Mutating a Minibinder Against a Bythopirellula Hpt Domain

The surface covered by the binder was a mostly helical face of an Hpt domain protein from Bythopirellula, where hydrophobic side chains lay among charged and polar ones. All structures and outcomes here were computed, and none was measured in an assay.

Target sequence: MKSTYEASSVKQQHRTDMPDYDLNAALERLGGSRELLRDMIGFYLEDYTILLDRIEDAAEAGDPISLARSAHSLKGLASNFDATEVIEASDATTLAARKSVGLMPEKEIAALSHAASELAEHLQAELDDGEISE

Starting binder, 91 residues: SSDSEIVQKVRKKLDFLNKLRKILRSSDLSDSDRFKLRIDMIDKIRDILYINLGFDDFDDDVDPDDLDDDELKAADDLLDKYVKYIQSLLQ

Each design was made from, and compared with, the best one so far, called the parent. Residues belong to the binder unless identified as the target's.

1. The first design was p.Lys12Leu + p.Ile51Leu + p.Asp57Ser. Lys12 had rested on target Phe43, Asp57 had grazed target Arg69, and Ile51 had packed against target Asp47, Ile50 and Leu51, its backbone hydrogen-bonding to target Arg54. The variant was predicted to associate less readily than the parent. Leu12 only brushed target Phe43, Ser57 made no lasting contact, and the new Leu51 lost target Ile50. Tyr50 also left target Leu51. Looser packing may explain the loss, though no mutation was isolated.

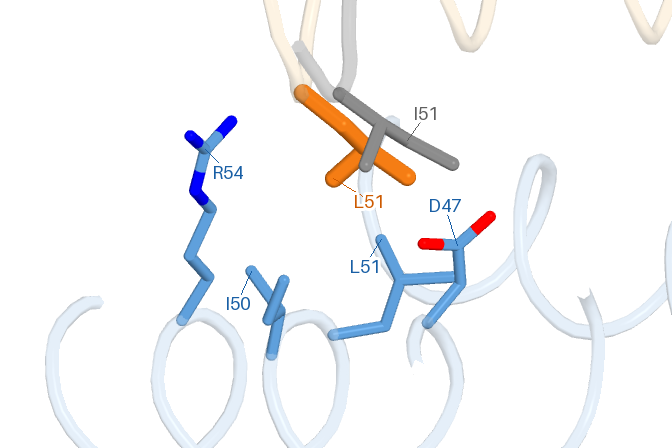
The p.Ile51Leu site with target Asp47, Ile50, Leu51 and Arg54, showing the old side chain in gray, the new in orange and target residues in blue. Here and below, any dashes link polar atoms that lie close in one sampled model; the text counts only contacts that most of the models share.

2. In p.Lys12Ser + p.Lys44Arg + p.Asp56Ala, the original residues had, respectively, packed on target Phe43, hydrogen-bonded to target Asn80 and made a backbone hydrogen bond with target Arg69. I'd call this combination neutral for predicted binding. Ser12 and Arg44 made only glancing contacts, suggesting that neither lysine was essential. Ala56 kept the backbone bond, which needs no particular side chain.

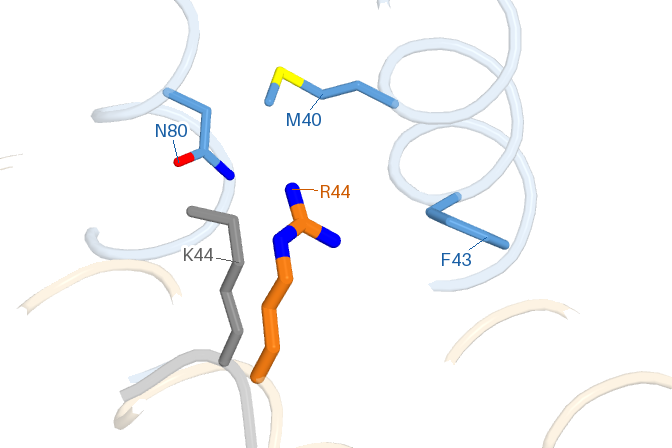
The p.Lys44Arg site with target Met40, Phe43 and Asn80.

3. The mutation p.Leu14Ile changed a first-helix residue without steady target contact. It left the binder about as potent in the prediction. Ile14 likewise stayed off the interface. Target Arg69 traded its bond with Asp56 for a salt bridge with binder Asp47.

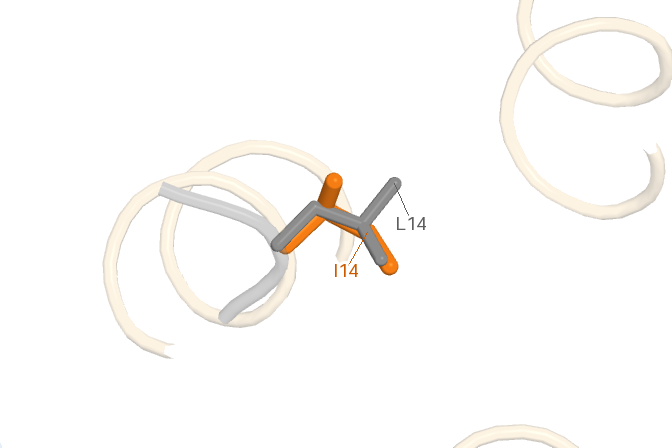
The p.Leu14Ile site, with no target residue near enough to draw.

4. With p.Asp56Thr, the change fell on the loop residue whose backbone bonded to target Arg69. The variant was expected to associate about as readily as the parent. Thr56 merely grazed that arginine, while binder Asp43 and Asp47 picked up target His72 and Ser73, respectively, perhaps compensating.

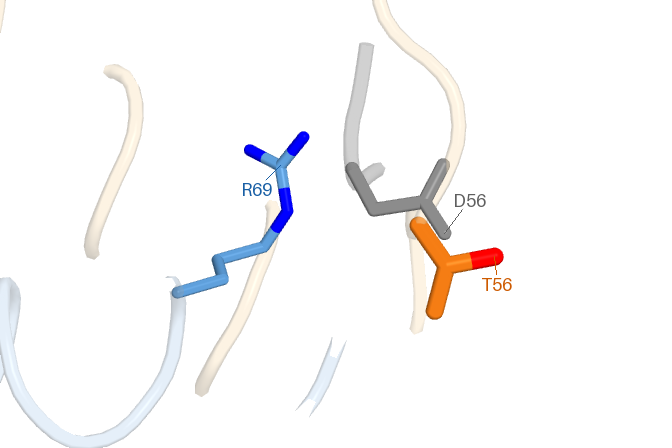
The p.Asp56Thr site with target Arg69.

5. The design p.Lys12Ala + p.Lys19Leu + p.Ile51Leu revisited Lys12, on target Phe43, and Ile51, on target Asp47, Ile50, Leu51 and Arg54. Lys19 had packed on target Leu36 and formed a salt bridge with target Glu35. I'd call this a heavy loser for predicted binding. The pose shifted, Ala12 hardly reached target Phe43, and Leu19 kept the packing without the bridge. Binder Leu51 lost target Ile50 and Arg54. Its recurrence from design 1 cast suspicion on leucine's shape here, without proving it responsible.

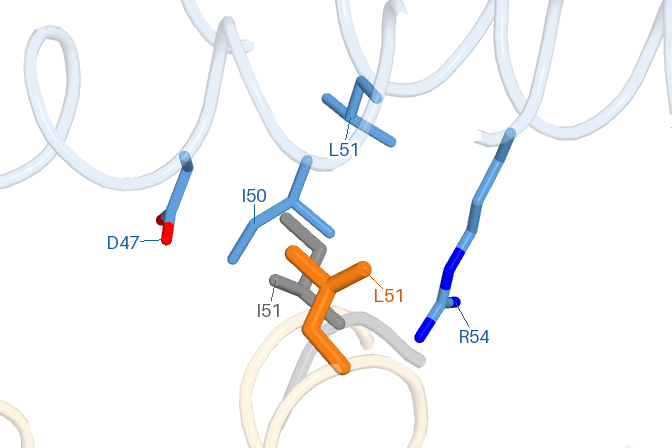
The p.Ile51Leu site with target Asp47, Ile50, Leu51 and Arg54.

6. The mutation p.Leu20Gln replaced a first-helix residue that had only skimmed target Arg29 and Leu30. It rendered the binder more potent in the prediction, and this design became the parent. Gln20 packed on target Leu30, although Lys19 lost its salt bridge. Glutamine may suit a partly exposed edge, where its methylenes can pack while its amide stays solvated.

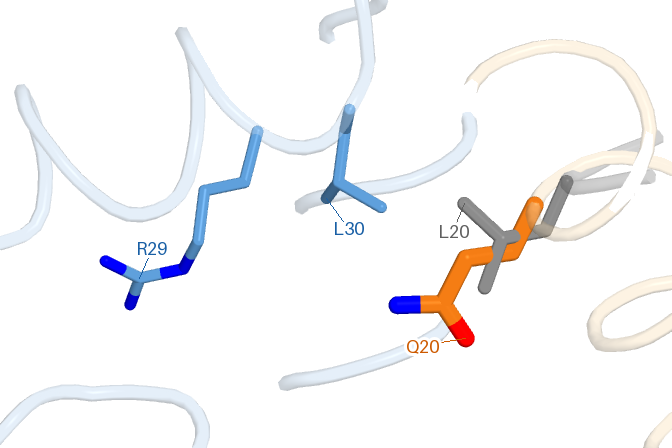
The p.Leu20Gln site with target Arg29 and Leu30.

7. In p.Asp40Asn + p.Asp43Phe, both mutations lay in the second helix. Asp40 had lacked steady contact, and Asp43 had brushed target His72. The variant was predicted to associate more readily and became the parent. Asn40 packed on target Asn80, and binder Phe43 on target His72 and Gly76. Lys36 and Asp65 gained salt bridges with target Asp82 and Lys75, respectively, and Asp63 hydrogen-bonded to target His72. Glycine leaves room on a helix surface that a ring could plausibly fill, but the two mutations were not separated.

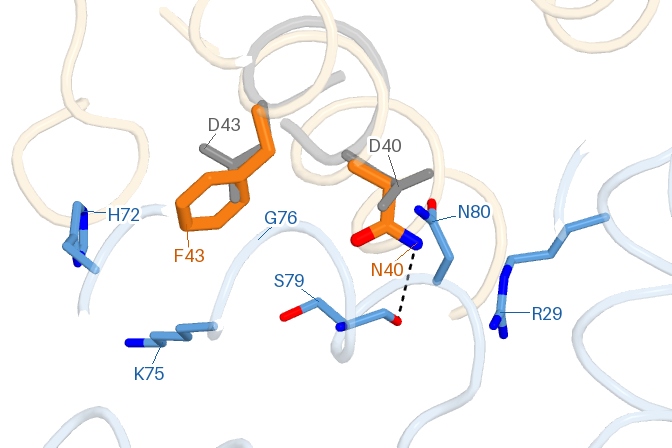
The p.Asp40Asn + p.Asp43Phe sites with target Arg29, His72, Lys75, Gly76, Ser79 and Asn80, the old binder superposed on the new pose.

8. The mutation p.Phe16Ala removed a first-helix ring that had nestled among target Leu30, Leu36, Asp39, Met40 and Phe43. I'd call it a major loser for predicted binding. The binder could no longer be placed reliably, presumably because a methyl group left this largely hydrophobic pocket unfilled.

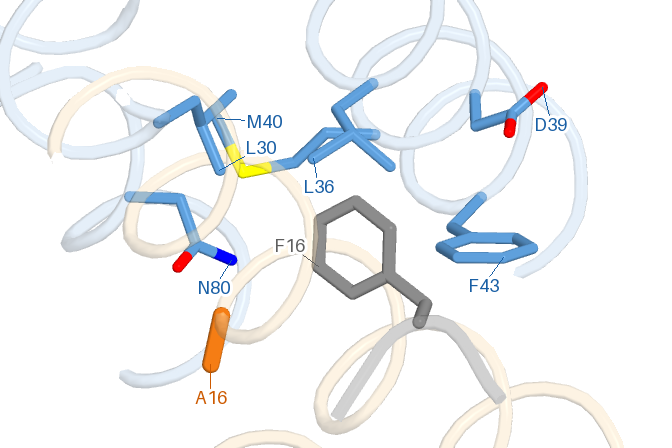
The p.Phe16Ala variant superposed on the parent's pose, with target Leu30, Leu36, Asp39, Met40, Phe43 and Asn80.

9. With p.Phe16Tyr, the ring in that same pocket gained a hydroxyl. This rendered the binder far less potent in the prediction, and no trustworthy pose emerged. Aromaticity was apparently not enough: the hydroxyl may have crowded the pocket or been buried without a partner.

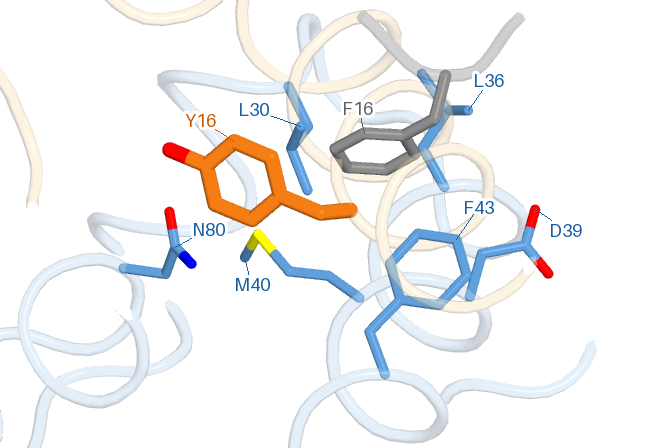
The p.Phe16Tyr variant superposed on the parent's pose, with target Leu30, Leu36, Asp39, Met40, Phe43 and Asn80.

10. The mutation p.Tyr50Met altered a second-helix residue that had packed on target Leu51, Arg54, Arg69 and Ser73, hydrogen-bonding to target Ser70 and, through backbone, to target Arg54. The variant was expected to associate far less readily. It adopted a different pose, with Met50 making no lasting contact. Flexible methionine probably could not replace a flat ring with a hydrogen-bonding tip.

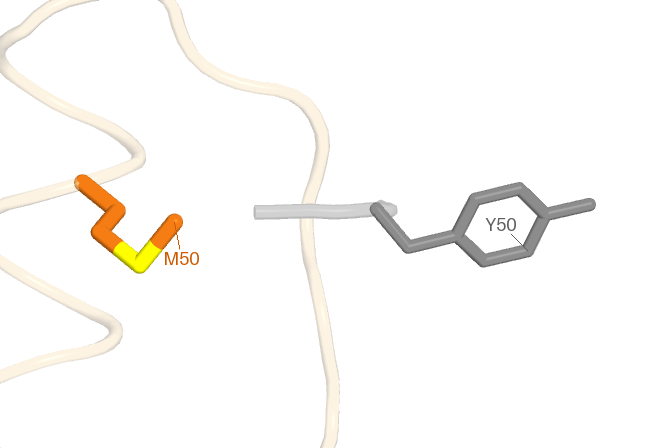
The p.Tyr50Met site, with the old binder superposed on the new pose and no target residue near enough to draw.

11. The mutation p.Phe16Glu put a carboxylate in place of the ring held by target Leu30, Leu36, Asp39, Met40 and Phe43. I'd call it a severe loser for predicted binding. The model found no dependable placement. Burying a charge near target Asp39 would be costly, and all three replacements pointed to a pocket needing a closely fitting nonpolar group.

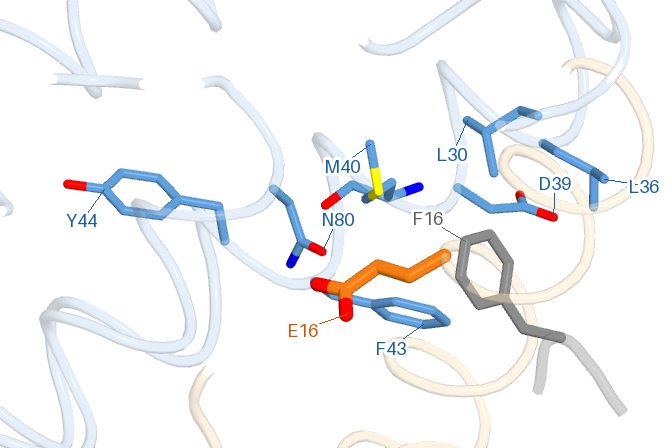
The p.Phe16Glu variant superposed on the parent's pose, with target Leu30, Leu36, Asp39, Met40, Phe43, Tyr44 and Asn80.

12. In p.Asp65Leu, the original loop residue had formed a salt bridge with target Lys75 while lying near the like charge of target Asp91. The mutation rendered the binder neither more nor less potent in the prediction. Leu65 packed on target Lys75, and Asp63 left target His72 to take over the bridge, which may have evened things out.

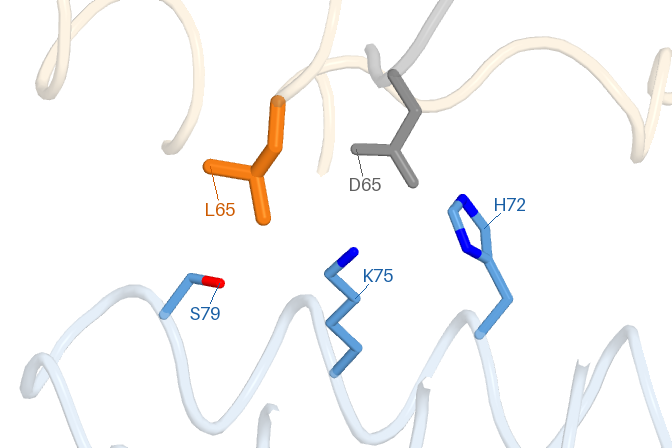
The p.Asp65Leu site with target His72, Lys75 and Ser79.

13. The design p.Ile23Met + p.Asp33Lys changed neighboring contacts. Ile23 had packed on target Leu30 and Gly31, while Asp33 had lain near target Glu28 and formed a salt bridge with target Arg29. The variant was predicted to associate far less readily, and its pose was unreliable. Lysine could have repelled target Arg29, or methionine could have fitted poorly; the pair did not distinguish these explanations.

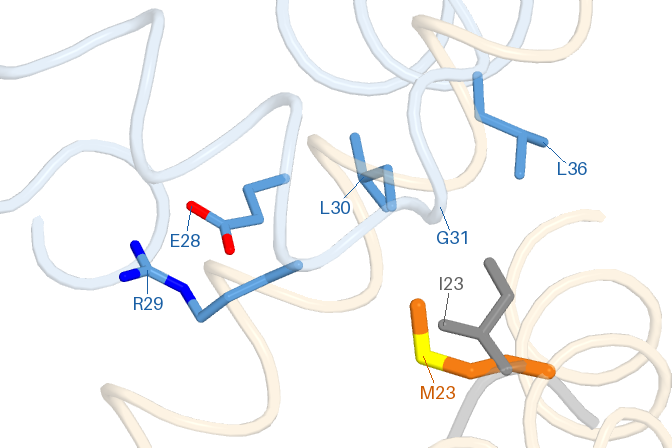
The p.Ile23Met site with target Glu28, Arg29, Leu30, Gly31 and Leu36, the variant superposed on the parent's pose.

14. The mutation p.Asp63Glu lengthened the loop residue that had hydrogen-bonded to target His72. I'd call it a big loser for predicted binding. The pose shifted, and Glu63 took Asp65's place, pairing with target Lys75 near target Asp91. A similar change of partner was tolerated in design 12, so these contacts did not explain the size of the loss.

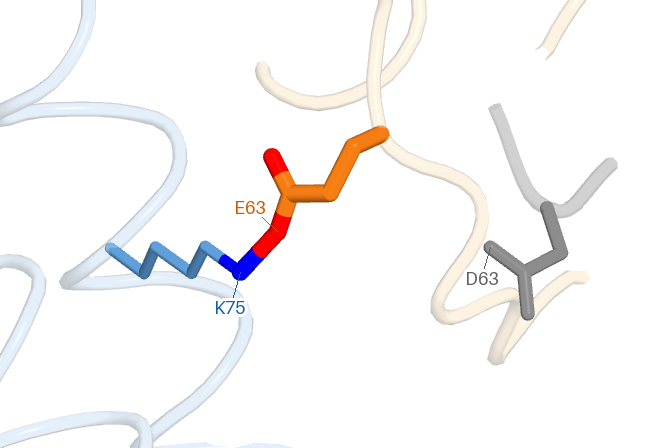
The p.Asp63Glu site with target Lys75, the old binder superposed on the new pose.

15. In p.Glu5Lys + p.Asp47Asn + p.Asp60Ala, Glu5 and Asp60 had lacked steady contacts, while binder Asp47 had grazed target Ser73, Gly76 and Leu77. The combination rendered the binder more potent in the prediction and became the parent. Asn47 hydrogen-bonded to both the side chain and backbone of target Ser73, which Arg46 also engaged. Asn40 bonded to target Arg29, and binder Phe43 reached target Lys75. An amide can donate hydrogen bonds where a carboxylate cannot, making Asn47 a plausible contributor. Lys5 and Ala60 stayed off the interface, but an effect of overall charge could not be excluded.

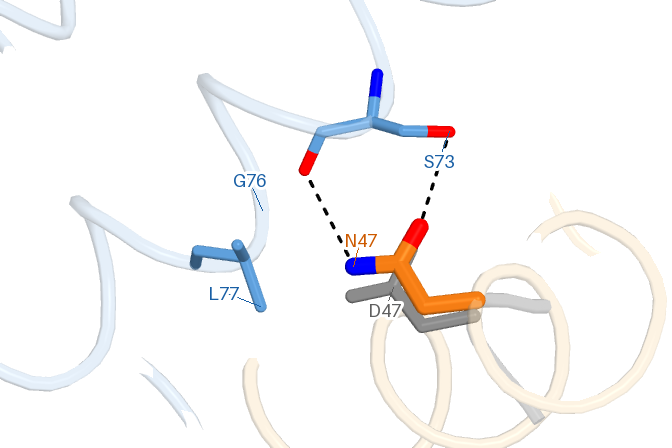
The p.Asp47Asn site with target Ser73, Gly76 and Leu77.

16. The mutation p.Asp56Thr was applied to this new parent, where Asp56 still made its backbone bond with target Arg69. The variant was expected to associate about as readily. Thr56 kept the bond and packed on that arginine, while Tyr50 lost its packing on target Ser73. Side-chain identity again seemed to matter little here.

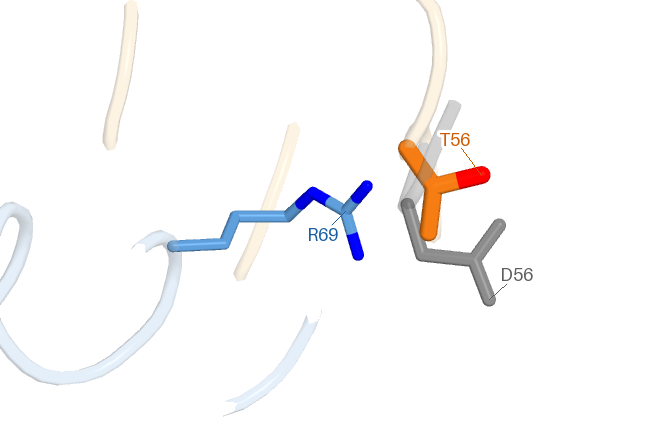
The p.Asp56Thr site with target Arg69.

Design 15 was the best overall, with far stronger predicted binding than the start and a confidently modelled interface. It carried p.Glu5Lys + p.Leu20Gln + p.Asp40Asn + p.Asp43Phe + p.Asp47Asn + p.Asp60Ala.

Final binder: SSDSKIVQKVRKKLDFLNKQRKILRSSDLSDSDRFKLRINMIFKIRNILYINLGFDDFDADVDPDDLDDDELKAADDLLDKYVKYIQSLLQ

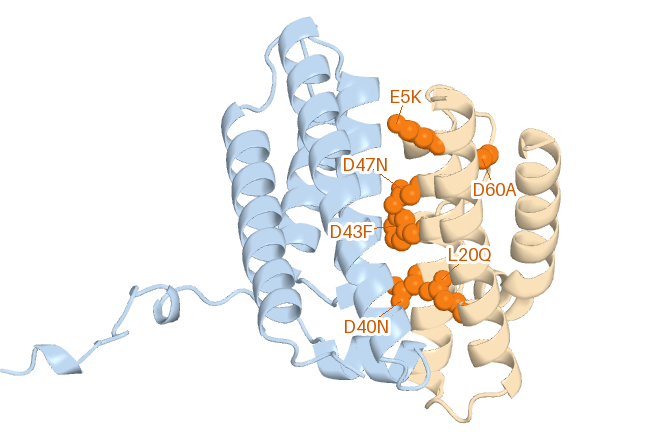
The whole final complex, with the target in pale blue, the binder in pale orange and side chains differing from the start as orange spheres.

The predictions favored two aromatic anchors: Phe16 in the hydrophobic pocket around target Leu36, Met40 and Phe43, and Tyr50 between target Leu51 and the helix bearing target Ser70. They also favored Gln20 beside target Leu30 and the short Asp63 at target His72. On evidence from combined mutations only, they preferred a ring at binder position 43 over target Gly76, neutral amides at 40 and 47, and retention of Ile23, Asp33 and Ile51. Positions 14, 56 and 65 tolerated the substitutions tried. The changes to avoid were a small, hydroxylated or charged residue at 16, methionine at 50 and glutamate at 63.